The target is a phosphatase from Pseudomonadota.

Target sequence: MTAWRQWSAGIASAGQPSVAQLGAVAAAGYGVVINLALHDAPYSLPDEPATVTALGMAYVHIPVIWTRPTAADLHVFFAAMNEHRQHRRFVHCARNMRASVFVALYRFRHEGRAKSGILADIRTVWEPDAVWTAFLHQALAAVEGERGGRQ

Starting binder sequence: GYYYDSYYYALDRDGYYYDPRTGKRKKLKKKDKKFLKKYFKYAYLYIYDFDDYDGDYYVVKYYPPGQPRNEYYYVFFDAKKQKIYPPYRVYRR

Co-folded model of the target and the binder:
Amino acid sequence: MTAWRQWSAGIASAGQPSVAQLGAVAAAGYGVVINLALHDAPYSLPDEPATVTALGMAYVHIPVIWTRPTAADLHVFFAAMNEHRQHRRFVHCARNMRASVFVALYRFRHEGRAKSGILADIRTVWEPDAVWTAFLHQALAAVEGERGGRQ
Amino acid sequence: GYYYDSYYYALDRDGYYYDPRTGKRKKLKKKDKKFLKKYFKYAYLYIYDFDDYDGDYYVVKYYPPGQPRNEYYYVFFDAKKQKIYPPYRVYRR
């Protein structure tokens, strides 16, 4: 099921797309699909990498374990988003919950979105649980510290 | 030599890298260069170095030897801890 959100001119997120919906993403001019879900879940497509690359898009797989998102997941996500910043970027997971948090953190770090704005953005998709609230707060503090820290 | 990617800095054999968009030159610490060369033998590396990492973290883009060029990996390197995390796969046409 897809819960589409257009966050900025070049960034959208959703839940797991169907094959047909990936075709629509390609037709809309997206150049990359970043999948934050696992490949072996009940909602997974049989071969999403092949589907996406056959449509002419890049496919980045960052399997974020629902119960344990990591700083490594997040920093690789930032690098992938920046590598493809000349293209429209489509980010998804199962239900847009992981994707909404990761995109919000990217927009805070790289698009100047205010901290309060990104919290409100995430809440249009879901109310984060304790694990994701802790991850979000740690990630916000780390990004602020990296820019304002001692070096 | 090294390769330019519009979003990554190619690492040369002396540990220098440049952002081709800004011309900014940086050098890896000797320990970090040694670590990456040992871990990624026989590979050209592209270094993602966000300005606010301040030498603590890198995202490394690499193409494994003997693999198709349309597949590569991102690897998070915590340079402060000298630790590599499991790779993240990228597929391209």

All structures and outcomes described here are computational predictions, not experimental measurements.

## Variant 1: Y7N+Y88W

Binder loop residue Tyr7 has no stable target contact, whereas strand residue Tyr88 rests against target Ile62, Asp73 and Val76 and hydrogen-bonds to the side chain and backbone of Asp73. Predicted affinity falls sharply, and the starting design remains the baseline. The variant cannot be placed reliably on the target. Tryptophan is bulkier and lacks the tyrosine hydroxyl, so it may fit poorly, although Y7N could also contribute.

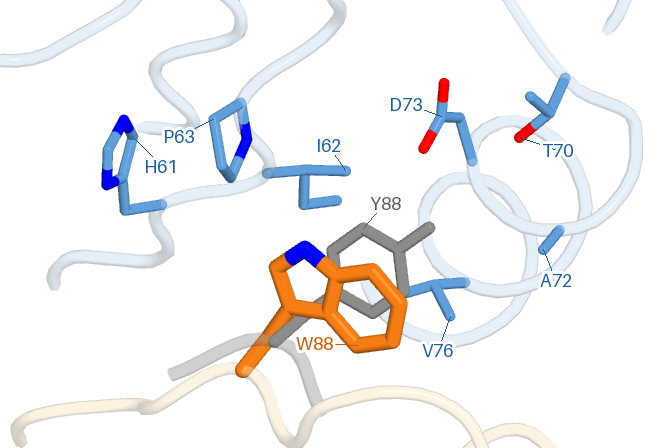
Y88W with target His61, Ile62, Asp73 and Val76, showing the old side chain in gray, the new in orange and target residues in blue. These views use one predicted model apiece and draw its polar contacts as dashes; some don't hold up in repeat predictions, and the text doesn't count them.

## Variant 2: K80R+Y85E

In the binder, loop residue Lys80 makes no lasting contact, and strand residue Tyr85 touches target Ala72. Predicted affinity is essentially unchanged, and neither substitution is kept. Glu85 still meets Ala72, suggesting that this contact needs no aromatic ring.

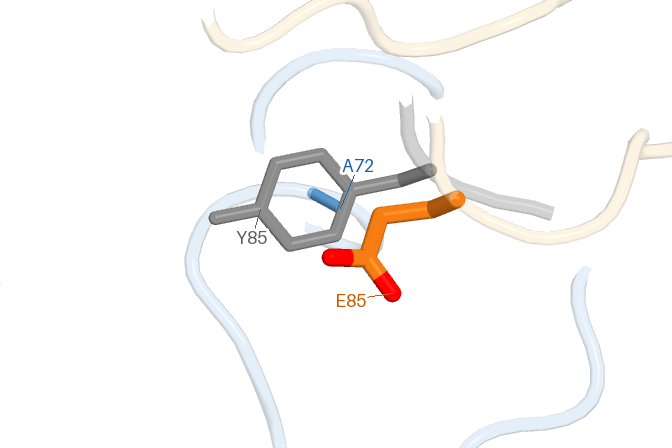
Y85E beside target Ala72.

## Variant 3: D5S+Y8F

Both substitutions lie in a binder loop, where Asp5 has no consistent partner and Tyr8 leans on target Glu83. The result is a predicted gain, and this variant becomes the baseline. Phe8 reaches target Ala79 as well as Glu83, while Ser5 grazes target Asn82. Binder Tyr48 gains a hydrogen bond to Asn82, and binder Phe50 and Tyr57 settle against target His75. Removing a hydroxyl and a negative charge may let the loop sit closer to this partly nonpolar, partly acidic helix, but the two effects cannot be separated.

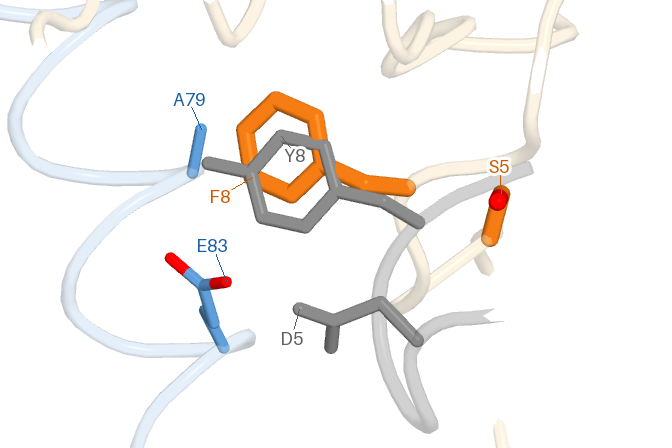
D5S+Y8F with target Ala79 and Glu83.

## Variant 4: Y53Q+Y85E

Binder loop residue Tyr53 packs against and hydrogen-bonds to target His75 and Glu146, while binder Tyr85 touches target Ala72. Predicted affinity rises, and both substitutions join the baseline. Glu85 retains the Ala72 contact. Gln53 has no persistent partner, but binder Tyr57 now hydrogen-bonds to His75 and Glu146. Because Y85E was part of a neutral pair earlier, Y53Q is the likelier cause, perhaps by making room for Tyr57, though it is not tested alone.

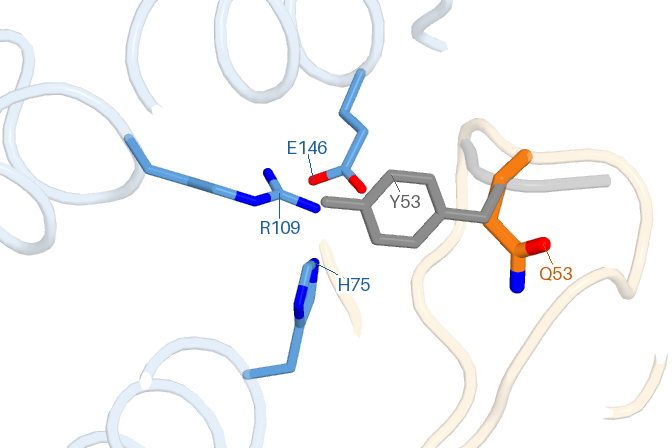
Y53Q with target His75, Arg109 and Glu146.

## Variant 5: E71Q+F76V

On one binder strand, Glu71 has no regular target contact, and Phe76 covers target Ala72 and His75. The pair produces a large predicted loss and is discarded. Gln71 remains unengaged, Val76 reaches only Ala72, and binder Tyr57 loses its hydrogen bonds to the target. The phenylalanine ring may help position His75 in a way the shorter valine cannot.

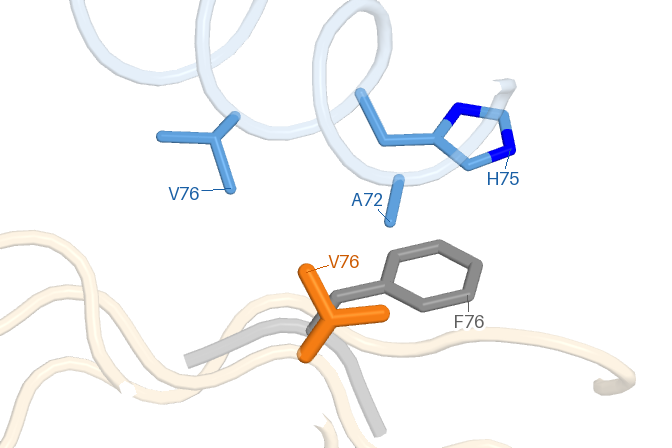
F76V with target Ala72, His75 and Val76.

## Variant 6: Q53Y+R89L

Binder Gln53 makes no stable contact, and binder Arg89 forms a backbone hydrogen bond with His61 on a target strand. The predicted effect is strongly negative, so the baseline stands. Leu89 preserves the backbone bond. Tyr53 again bonds to target His75 and Glu146, while binder Tyr57 loses its bond to His75. Competition between the tyrosines is plausible, but R89L may carry its own cost.

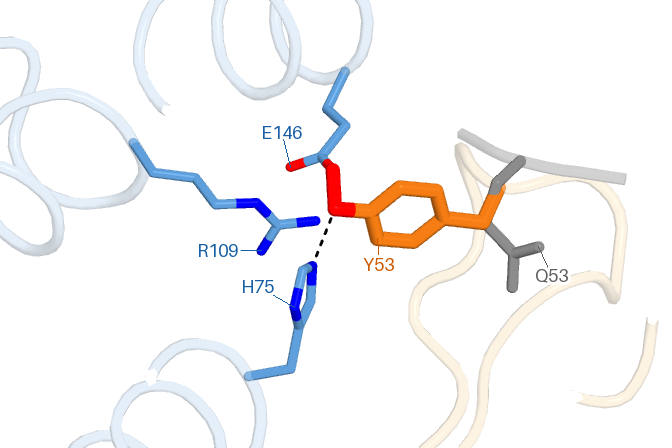
Q53Y near target His75, Arg109 and Glu146.

## Variant 7: Q53Y+F76V

This variant replaces the binder's unengaged Gln53 and its Phe76, which lies against target Ala72 and His75. A large predicted loss follows, and neither change is retained. Tyr53 touches His75 without a hydrogen bond, Val76 contacts only Ala72, and binder Tyr57 no longer bonds to target His75 or Glu146. A ring at position 53 apparently cannot replace the one at 76.

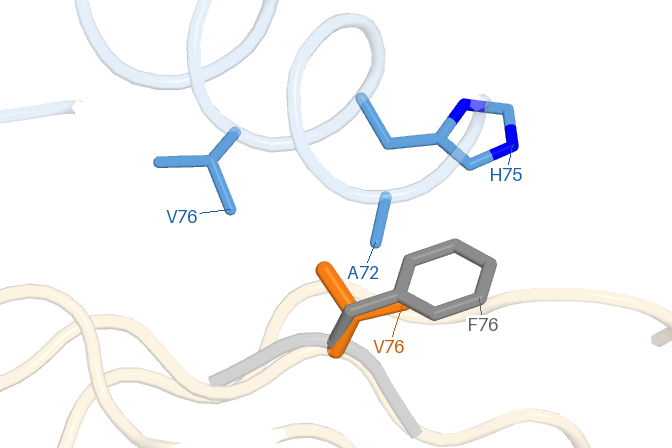
F76V beside target Ala72, His75 and Val76.

## Variant 8: A10Y+R89L

Binder loop residue Ala10 has no steady partner, while binder Arg89 pairs with the backbone of target His61. Predicted affinity falls, leaving the baseline in place. Tyr10 finds no lasting contact, and Leu89 keeps the pairing. Contacts at the substituted positions therefore do not explain the result.

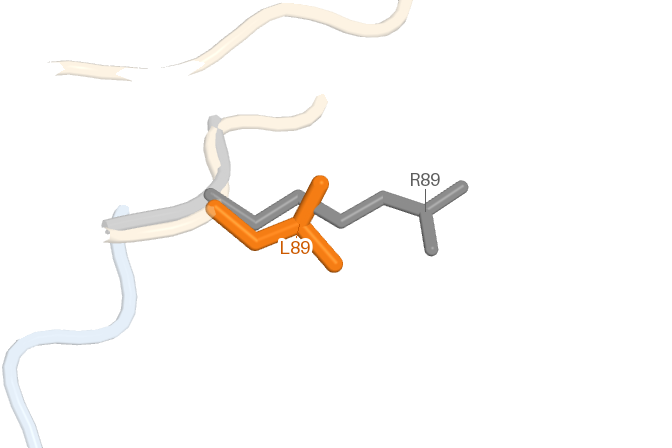
R89L, with no target residue near enough to be drawn.

## Variant 9: Y48I+Q53Y

Binder strand residue Tyr48 lies against target Ala79 and Asn82 and hydrogen-bonds to the latter; binder Gln53 has no stable contact. The predicted effect is negative, and the pair is dropped. The binder shifts, with Ile48 touching only Ala79 and Tyr53 brushing target Gly145, Glu146 and Arg147. Isoleucine lacks the reach and hydroxyl of tyrosine, which may loosen the hold on this helix, although Q53Y confounds the comparison.

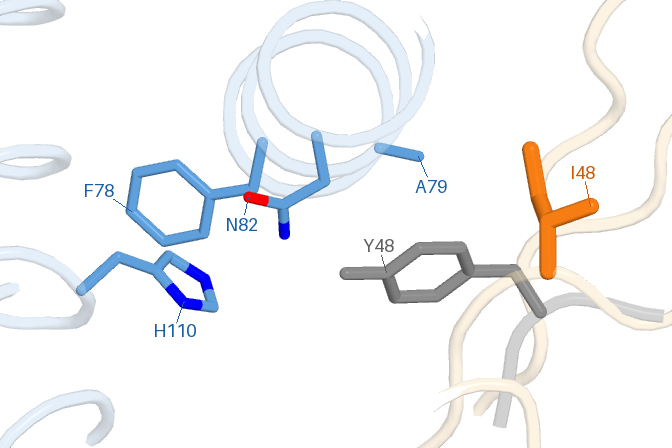
Y48I with target Phe78, Ala79, Asn82 and His110.

## Variant 10: Y48V+Y88S

Binder Tyr48 engages target Ala79 and Asn82, and binder Tyr88 engages target Ile62, Asp73 and Val76. Replacing both gives a large predicted loss, and the baseline is kept. In a shifted pose, Val48 scarcely reaches Ala79, and Ser88 retains only Ile62. The small side chains probably cannot reproduce the tyrosines' combination of packing and hydrogen bonding.

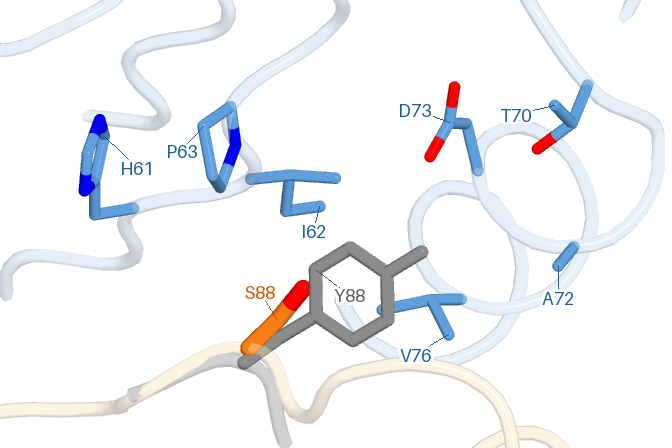
Y88S with target His61, Ile62, Asp73 and Val76.

## Variant 11: F8Y+Y91R

Binder Phe8 contacts target Ala79 and Glu83. Binder strand residue Tyr91 rests on target Pro49 and Tyr59 and pairs with the Tyr59 backbone. Predicted affinity falls steeply, and the variant is set aside. Arg91 keeps the backbone bond and the Pro49 contact but packs against target Thr53 instead of Tyr59, while Tyr8 loses Ala79. Poorer nonpolar packing at either site could be responsible.

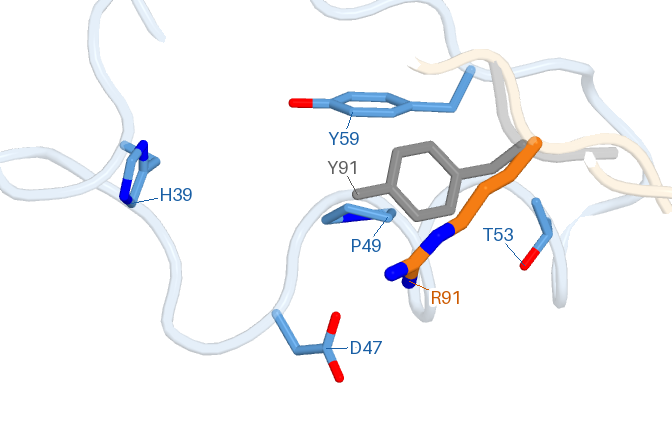
Y91R with target Pro49, Thr53 and Tyr59.

## Variant 12: Y4R+V59A

In the baseline, binder loop residue Tyr4 touches target Arg109 and His110, and binder strand residue Val59 sits against target His75, Val76 and Ala79. The outcome is a large predicted loss, so neither substitution is adopted. No dependable binding pose emerges. Arg4 may be repelled by Arg109, and Ala59 may leave a cavity against the helix.

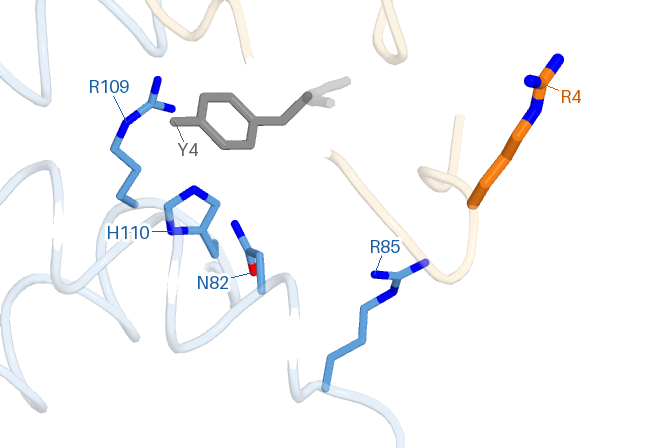
Y4R, overlaid on the baseline pose, with target Asn82, Arg85, Arg109 and His110.

## Variant 13: Y48Q+V59L

Binder Tyr48 and Val59 face the same target helix, the former at Ala79 and Asn82 and the latter at His75, Val76 and Ala79. The predicted effect is strongly negative, and the baseline holds. The complex is too uncertain to assign contacts. Leucine may crowd a site that accommodates valine, or flexible glutamine may be a poor substitute for the ring.

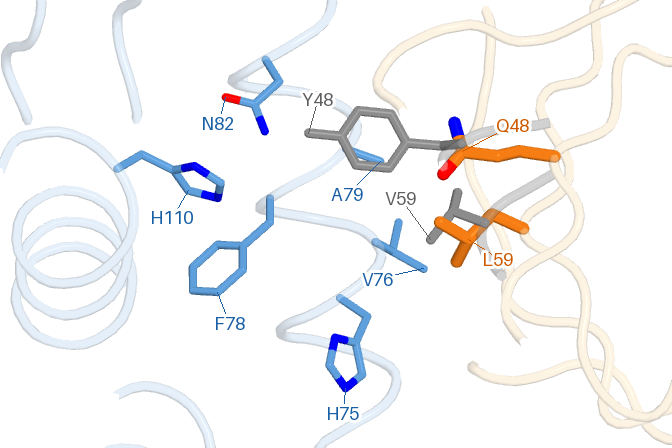
Y48Q+V59L with target His75, Val76, Ala79 and Asn82.

## Variant 14: K61F+Y88N

Binder strand residue Lys61 forms a salt bridge with target Glu83, while binder Tyr88 bonds to target Asp73 and contacts Ile62 and Val76. Predicted affinity falls far below the baseline, which is retained. The binder has no well-defined placement. Phenylalanine cannot form the salt bridge, and asparagine is probably too short to stand in for tyrosine; either could matter.

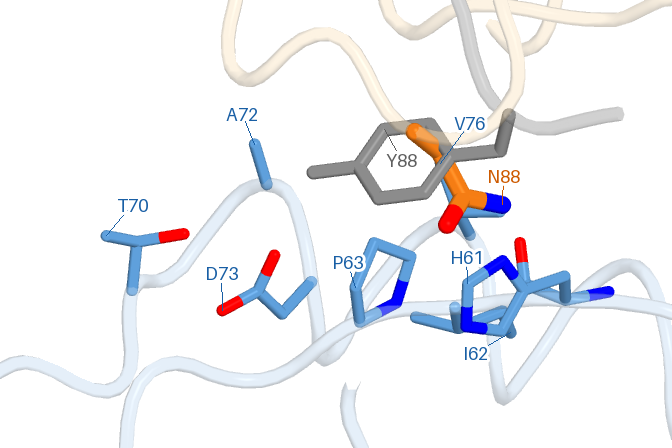
Y88N, overlaid on the baseline pose, with target Ile62, Asp73 and Val76.

## Variant 15: Y7E+Y74W

Binder Tyr7 only grazes target Gln86. Binder strand residue Tyr74 nestles among target Val60, Val76, Ala80 and Glu83, hydrogen-bonding to Glu83. This pair brings a large predicted loss and is not carried forward. No reliable complex is obtained. Tryptophan may be too large for the site, and Glu7 may add unfavorable charge near the acidic Glu83.

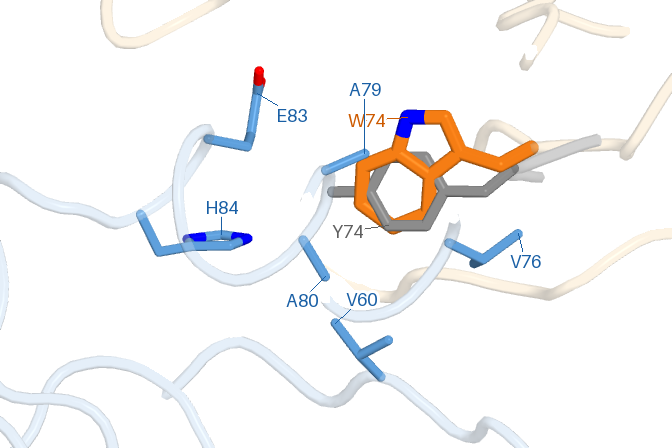
Y74W with target Val60, Val76, Ala80 and Glu83.

## Variant 16: F8Y+I47F

Binder Phe8 rests on target Ala79 and Glu83, whereas binder strand residue Ile47 has no sustained target contact. Predicted affinity falls sharply, and the baseline is unchanged. The pose shifts, neither new residue holds a contact, and binder Tyr48 loses its hydrogen bond to target Asn82. The added hydroxyl may disfavor packing near Ala79, or the larger Phe47 may disturb the binder's own fold.

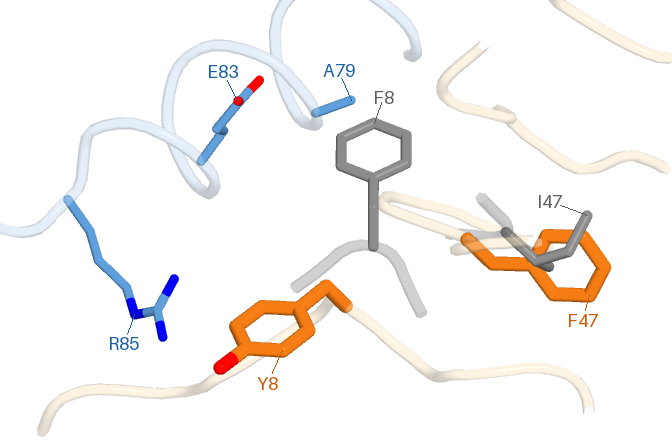
F8Y+I47F with target Ala79, Glu83 and Arg85.

## Final design and target preferences

The best design is variant 4, carrying D5S+Y8F+Y53Q+Y85E. It shows a large predicted gain over the start, and its interface is modelled with moderate confidence.

Final binder sequence: GYYYSSYFYALDRDGYYYDPRTGKRKKLKKKDKKFLKKYFKYAYLYIYDFDDQDGDYYVVKYYPPGQPRNEYYYVFFDAKKQKIEPPYRVYRR

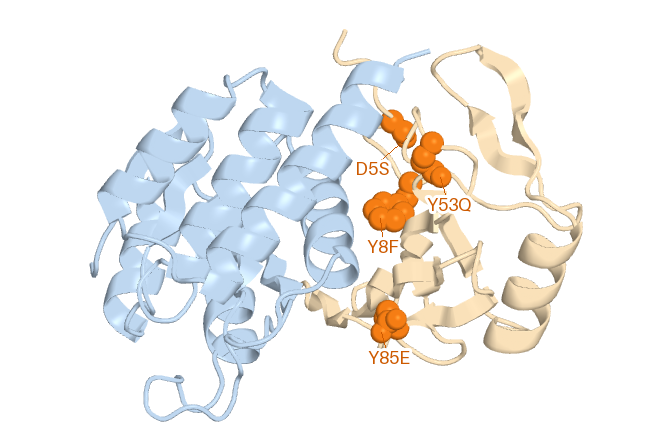
The final complex, with the target in pale blue, the binder in pale orange and side chains that differ from the start as orange spheres.

Because substitutions come in pairs, preferences at single positions are inferences. The predictions favor a binder that covers the target helix from Ala72 to Glu83 with aromatic side chains around a compact Val59. Tyrosines at binder positions 48, 57, 74 and 88 combine packing with hydrogen bonds, to target Asn82, His75 and Glu146, Glu83, and Asp73, respectively. Phenylalanine suits binder positions 8 and 76. Binder Lys61 and Asp52 complement the charges of target Glu83 and Arg109, while binder Arg89 and Tyr91 pair with the target strand at His61 and Tyr59.

At the binder's periphery, the predictions favor Ser5 and Gln53 and tolerate Glu85. They argue against tyrosine at 8 or 53, shrinking the aromatic residues at 48, 76 or 88, tryptophan at 74 or 88, resizing Val59, and replacing Lys61, Arg89 or Tyr91 with side chains of unlike character.